# Tuning a minibinder against a SnoaL-like protein

The target is a SnoaL-like domain-containing protein from Frankiaceae, possibly one domain of a longer chain. The binder is a helical miniprotein of 66 residues.

Target sequence: MTPPTDDAAELIHLSAVYALKMSQGDVHHIMEHVFTPDGSYSAFGDTYGLADWPRLVEAAPKGLFLTGAPVLDIDGDSGTGEVPLLFIDQTNHRMRMGWYSDTYRRTEAGWRLVTRKMTFLRRHGGADSGIPHDPNRPAPTVRG

Starting binder: MDPVFRFVKSLLKELKENGNEELYEELKKEMEEVEEGDESLESKKKLMQSAFDTYDDLMDQLDEQQ

The predicted pose of the binder on its target:
Amino acid sequence: MTPPTDDAAELIHLSAVYALKMSQGDVHHIMEHVFTPDGSYSAFGDTYGLADWPRLVEAAPKGLFLTGAPVLDIDGDSGTGEVPLLFIDQTNHRMRMGWYSDTYRRTEAGWRLVTRKMTFLRRHGGADSGIPHDPNRPAPTVRG
Amino acid sequence: MDPVFRFVKSLLKELKENGNEELYEELKKEMEEVEEGDESLESKKKLMQSAFDTYDDLMDQLDEQQ
């Protein structure tokens, strides 16, 4: 089943807008035009709603957000996406790699980002847990 | 709780699960000094930078164990 061309194009654009505005430090634009009002961002097992997220981003390292095309699954007025990310820290030029796992909702104003979860890719395989501490979680497996 | 400290605490748990006690303890101490003292935006920016640098250093060390 192929989503309508307009829906997929709109979600690709939404993802690009997020990356550009994060790179430019325009958090207000993301809050107003990218997220739903009940939106949230998650990393390392914790979730930040829009009451907290701007303060987190204000304190976070600045840099360039480069995203790949989202891999989308659209079902009516709802969707999910997985979006590759390369972040380059503007201060020390270190790279952080991973992907976003997104949910989307079609609103009266268009498609919007509801949830975005960041997963960090590790250099020798595996990914961060994305969940609260679990002492039974296996140690990362070396694949290199 | 301030989302900066929430984030750093979550990252600390990730560091601990990946086994570098020295990096974990160094970042934890830095966080506690900021949380107990000067909670200015400038101090929080430095803490967040330190958290990500520490995470990056751990990842580099794991690569070197190949």

The target's site combines nonpolar side chains (F44, Y48, L56, A59, P61, F120) with acids (D46, D52, D128) and arginines (R94, R96, R122, R123). The binder meets it with helices 1 and 3. Below, residue names such as F44 belong to the target unless marked as the binder's, and "position" always means the binder. Every structure and every effect on binding is a model's prediction, not a measurement.

## Design 1

The substitutions are P to M at position 3 and Q to F at position 66. The proline, at the start of helix 1, rests against Y48, D52 and R55; the terminal glutamine has no lasting partner. Predicted binding is sharply reduced. Methionine keeps those neighbours and adds L56, but binder D2 and R6 lose their salt bridges to R55 and D52. The rigid proline may help seat this end of the helix.

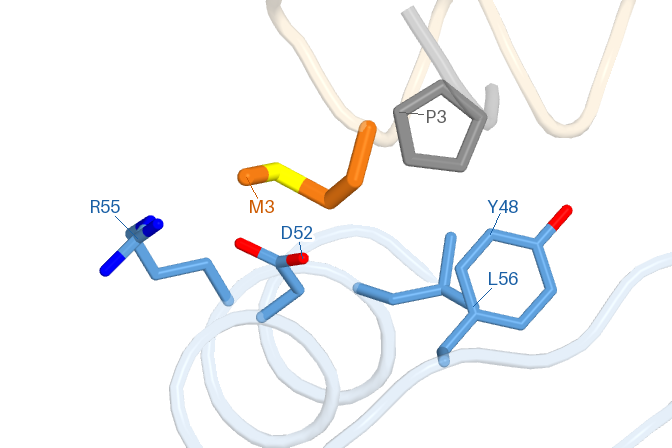
P to M at position 3 beside Y48, D52, R55 and L56, with the old side chain gray, the new one orange and target residues blue. Here and below, any dashes link polar atoms that lie close in one sampled model; the description keeps to bonds found in a majority of the models.

## Design 2

Again from the start, we have L to E at position 11, L to F at 41 and K to Q at 44. The first leucine touches F44, the second E58 and A59, and the lysine lies near the like-charged R55. This is expected to be a much weaker binder. The contacts at positions 11 and 41 persist and glutamine hydrogen-bonds to R55, so my suspect is the carboxylate placed against nonpolar F44.

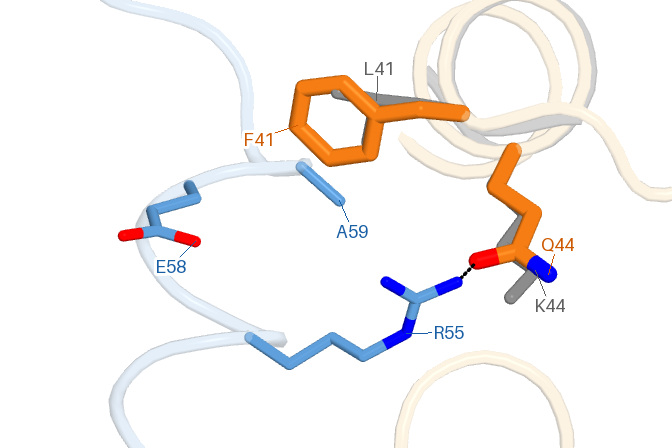
L to F at position 41 and K to Q at 44, with R55, E58 and A59.

## Design 3

This design combines E to D at position 17, N to H at 18 and D to E at 60. The glutamate engages H133, D134 and R137, the asparagine grazes R137 and P140, and the aspartate pairs with R123. Predicted binding is essentially unchanged, and the starting design stays. Position 17 retains only its R137 salt bridge and position 60 switches to R94, suggesting that these polar contacts are adaptable.

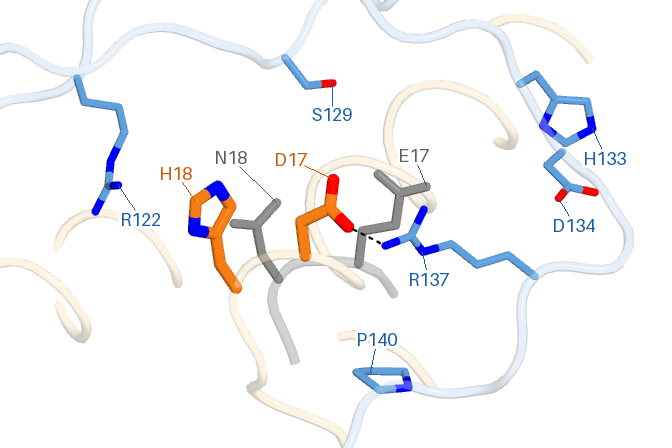
E to D at position 17 and N to H at 18, with R122, H133, D134 and R137.

## Design 4

Next come K to S at position 13, E to A at 14 and D to Q at 56. The lysine touches H133, the glutamate lies against F44 and acidic D128, and the aspartate bridges R94 and R96. Predicted binding holds about level, and nothing is kept. Alanine removes the charge clash, while glutamine touches R94 without either salt bridge; a gain and a loss may cancel.

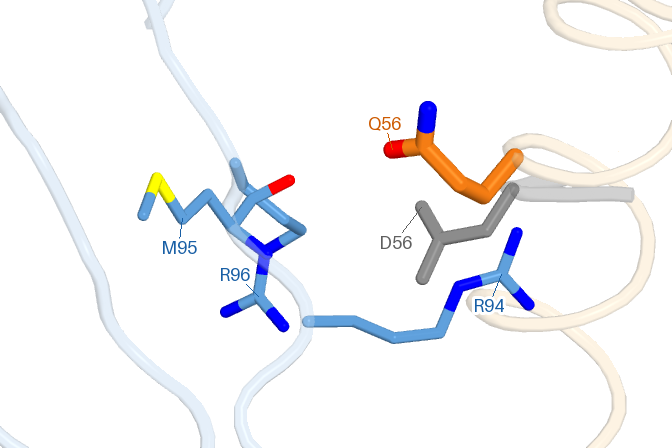
D to Q at position 56, with R94 and R96.

## Design 5

Here we have K to P at position 13, E to D at 17 and D to T at 53. The first two originally touch H133, while the aspartate hydrogen-bonds to N92 and R94. Predicted binding is about the same, so the start remains the best design so far. Proline still meets H133, position 17 still pairs with R137, and threonine only brushes R94. The N92 bond appears dispensable.

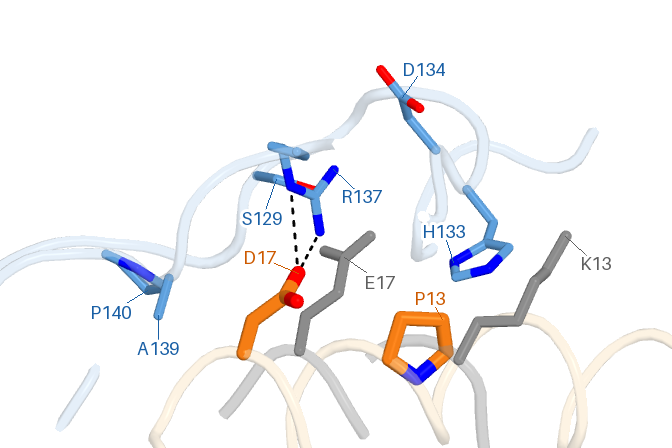
E to D at position 17 and K to P at 13, with H133, R137 and P140.

## Design 6

The substitutions are F to D at position 7, E to Q at 17 and K to Q at 44. The phenylalanine nestles among F44, Y48 and L56, the glutamate holds the H133 loop, and the lysine neighbours R55. The set is predicted to destabilize the complex severely. Aspartate loses the packing against F44 and Y48, and position 17 disengages. Putting a charge into a hydrophobic patch is probably the larger cost.

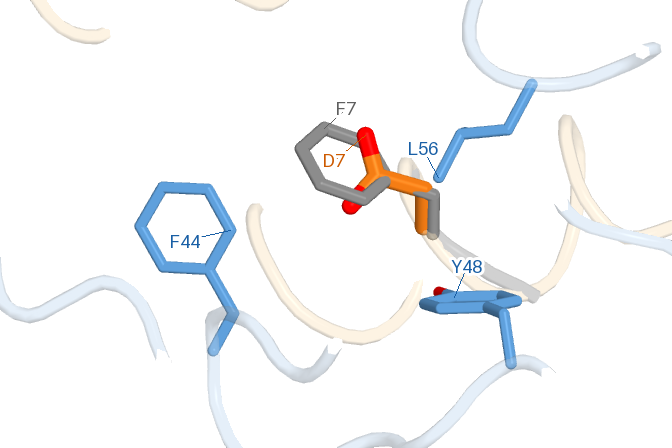
F to D at position 7, with F44, Y48 and L56 and the old binder overlaid on the new pose.

## Design 7

This design pairs P to F at position 3 with E to P at 14, replacing residues that touch Y48, D52 and R55, and F44 and D128, respectively. Predicted binding is greatly reduced. Phenylalanine misses Y48, the salt bridges to R55 and D52 disappear again, and position 14 loses contact. Either a poorly seated helix start or distortion by the new proline could be responsible.

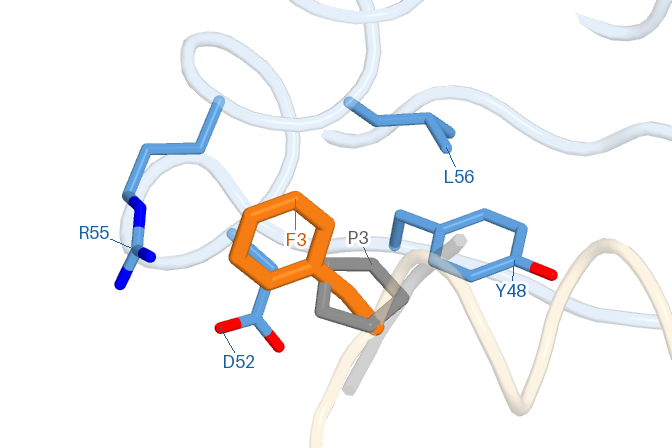
P to F at position 3, with Y48, D52, R55 and L56.

## Design 8

Now we have L to I at position 11, N to Q at 18 and L to R at 41. Position 11 faces F44, position 18 is peripheral, and position 41 leans on E58 and A59. The result is expected to be a weaker binder. Isoleucine keeps F44 and glutamine has no steady partner. Arginine trades packing for a salt bridge to E58, plausibly a poor exchange.

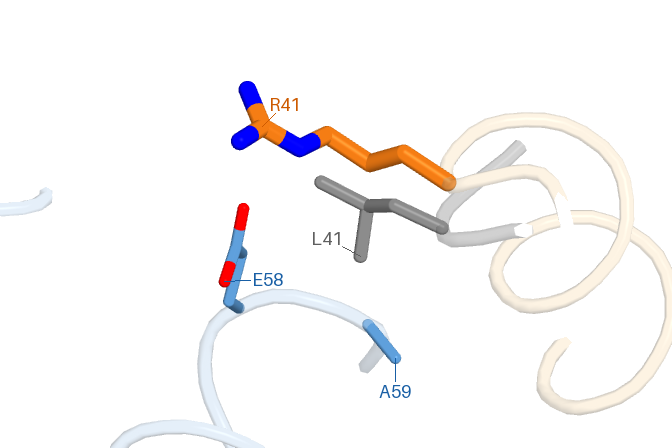
L to R at position 41, with E58 and A59.

## Design 9

The substitutions are L to I at position 11, E to Y at 14 and Y to F at 55. All three original residues touch F44; the glutamate also crowds D128, and the tyrosine meets F120. Predicted binding is improved, and this becomes the best design so far. The new tyrosine hydrogen-bonds to D128 and lies along G130 and P132, while the other two keep their partners. Replacing repulsion with loop packing may help, as may removing a hydroxyl beside two aromatic rings, but the effects cannot be separated.

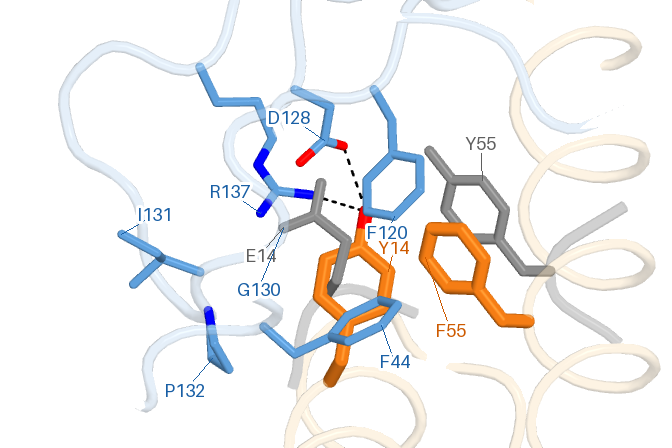
E to Y at position 14 and Y to F at 55, with F44, F120, D128, G130 and P132.

## Design 10

Design 9 now receives P to N at position 3 and K to V at 45. The proline sits against Y48, D52 and R55, the lysine against A59. Together they are predicted to weaken binding greatly. The binder adopts a different pose, with asparagine just skimming F44 and valine on A59 and A60. This again suggests that the proline positions helix 1, although it is not changed alone.

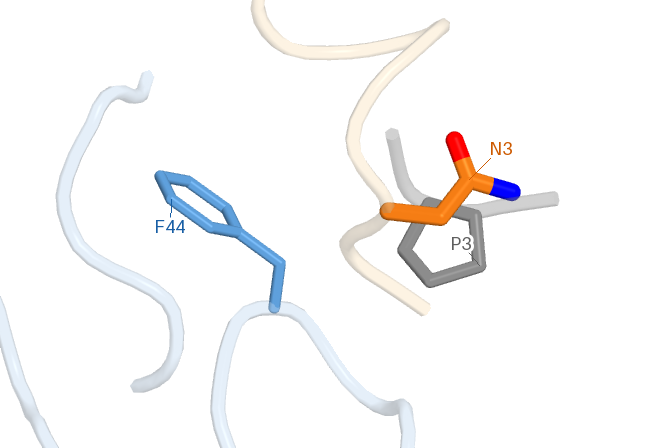
P to N at position 3, with F44 and the old binder overlaid on the new pose.

## Design 11

Next are K to R at position 13, which now touches P132, and M to P at 48, which covers L56, A59 and A60. Predicted binding is steeply reduced. Arginine finds D46 and the F44 backbone, but proline retains only A59. It probably both removes hydrophobic bulk and disturbs helix 3.

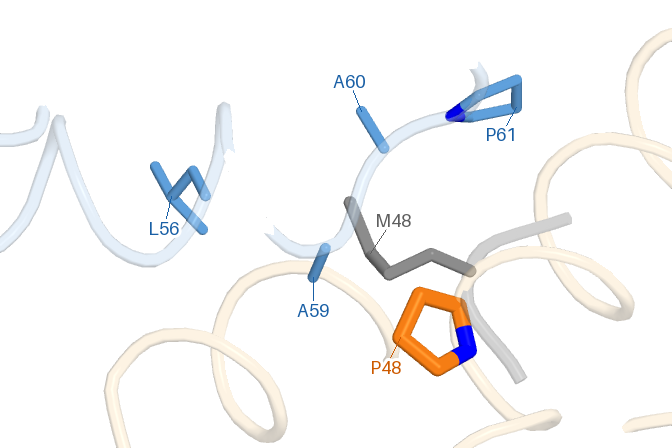
M to P at position 48, with L56, A59 and A60.

## Design 12

This design has D to W at position 53 and D to Y at 57. The first aspartate hydrogen-bonds to N92 near acidic D89; the second pairs with R94. The substitutions are predicted to destabilize the complex. Both rings reach P140, the binder shifts, and positions 56, 57 and 60 lose their R94 salt bridges. Aromatic contact seems a poor replacement for charge pairing here.

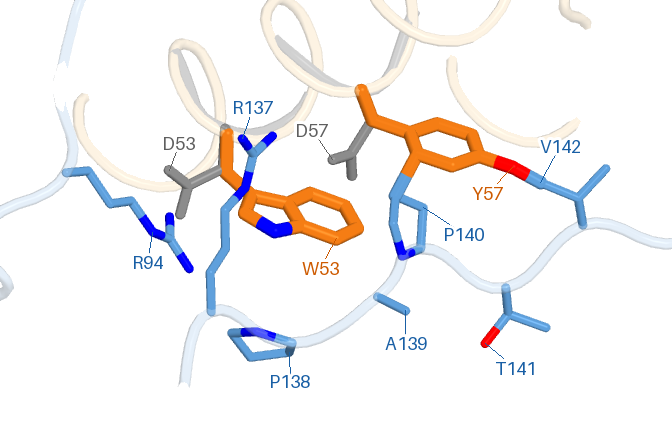
D to W at position 53 and D to Y at 57, with R94 and P140 and the old binder overlaid on the new pose.

## Design 13

The substitutions are F to P at position 52, whose ring rests on P61 and R96, and Q to K at 66, which touches H124. A far weaker binder is expected. Proline scarcely reaches R96, lysine lets go of H124, and the pose moves, with binder Q49 leaving P61. Losing the ring and straining the helix are the likely causes.

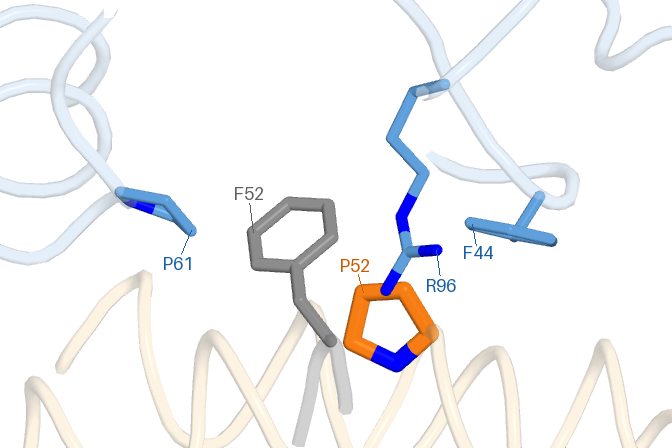
F to P at position 52, with F44, P61 and R96.

## Design 14

Here we have L to M at position 41, D to E at 56 and D to L at 63. The leucine touches E58 and A59, position 56 bridges R94 and R96, and position 63 hydrogen-bonds to the R123 backbone. Predicted binding is reduced. Methionine keeps its neighbours, glutamate holds only R94, and the new leucine moves to H124. Design 4 tolerates losing the R96 bridge, so the contacts identify no single cause.

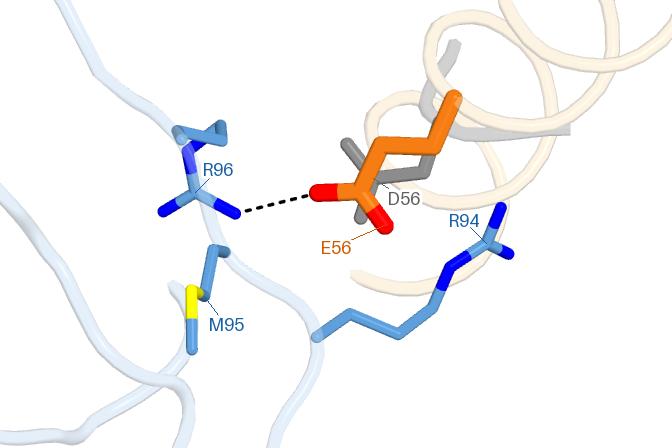
D to E at position 56, with R94 and R96.

## Design 15

This design combines F to M at position 7, amid F44, Y48 and L56, with K to Q at 13, against P132. The pair is predicted to strengthen binding, and both are carried forward. Each keeps its partners, a backbone hydrogen bond links position 7 to Y48, and binder P3 gains L56. Flexible methionine may let helix 1 settle better, though glutamine could contribute.

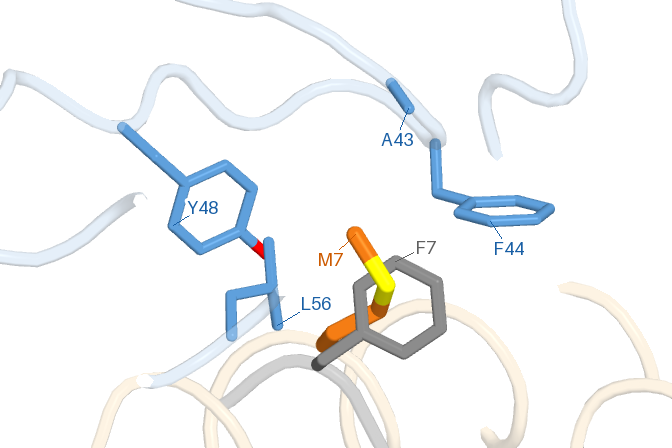
F to M at position 7, with F44, Y48 and L56.

## Design 16

Design 15 receives F to Y at position 55, which contacts F44 and F120, and E to K at 64, which grazes H124. Predicted binding is reduced. Tyrosine keeps F44 but loses F120, and lysine has no lasting contact. As design 9 also suggests, a hydroxyl may suit this nonpolar spot poorly, although the charge reversal could matter too.

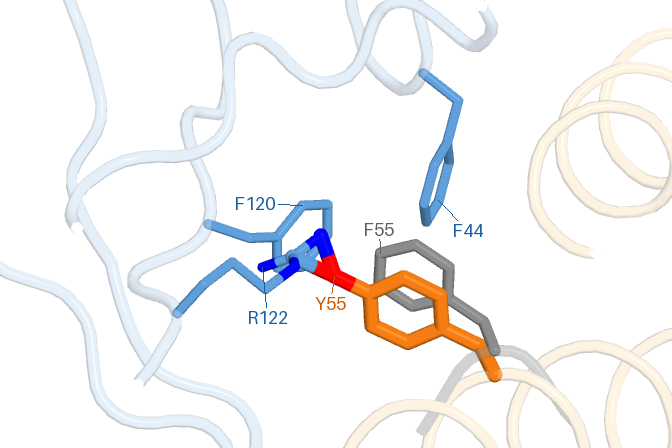
F to Y at position 55, with F44, F120 and R122.

## Design 17

The substitutions are I to L at position 11, Y to M at 14 and D to E at 60. The isoleucine touches F44, the tyrosine hydrogen-bonds to D128 and R137, and the aspartate bridges R94 and R123. Predicted binding is about unchanged, and none is adopted. Leucine keeps F44, glutamate keeps R94, and methionine covers F44, G130, P132 and R137. Uncharged bulk at position 14 may therefore matter more than hydrogen bonding.

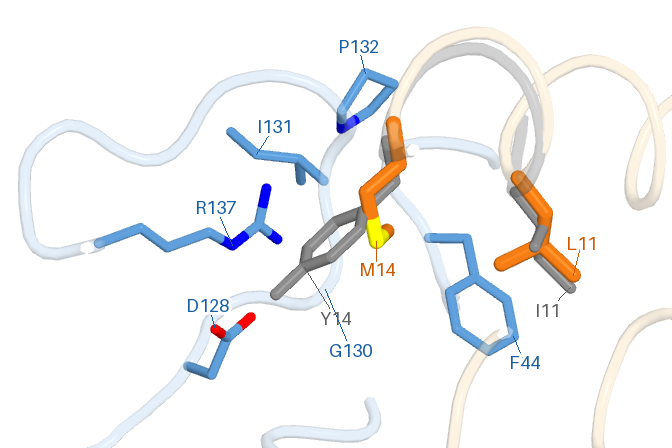
Y to M at position 14 and I to L at 11, with F44, D128, P132 and R137.

## What this target wants

The best overall is design 15, predicted to bind far better than the start, with a confidently modelled interface. It carries binder residues M7, I11, Q13, Y14 and F55.

Final binder: MDPVFRMVKSILQYLKENGNEELYEELKKEMEEVEEGDESLESKKKLMQSAFDTFDDLMDQLDEQQ

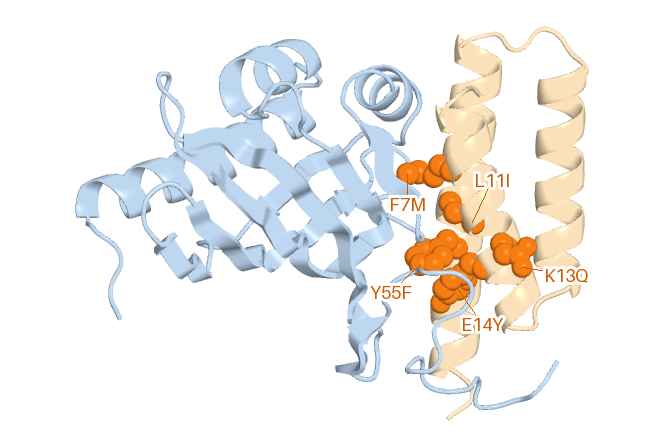
The final complex, with the target pale blue, the binder pale orange and side chains that differ from the start as orange spheres.

Because substitutions come in groups, preferences at single positions are inferences. The predictions favor a nonpolar core around F44, Y48, L56 and F120: methionine at positions 7 and 48, isoleucine or leucine at 11, and phenylalanine at 52 and 55. Around it they favor proline at position 3, leucine at 41 and a large uncharged side chain at 14. Acids along helix 3, at positions 56, 57, 60 and 63, complement the target's arginines, while positions 13, 17 and 18 look more forgiving.

The predictions argue against charges at positions 7, 11 and 41, proline at 14, 48 or 52, replacing the proline at 3, and exchanging the acids at 53 and 57 together for bulky aromatics.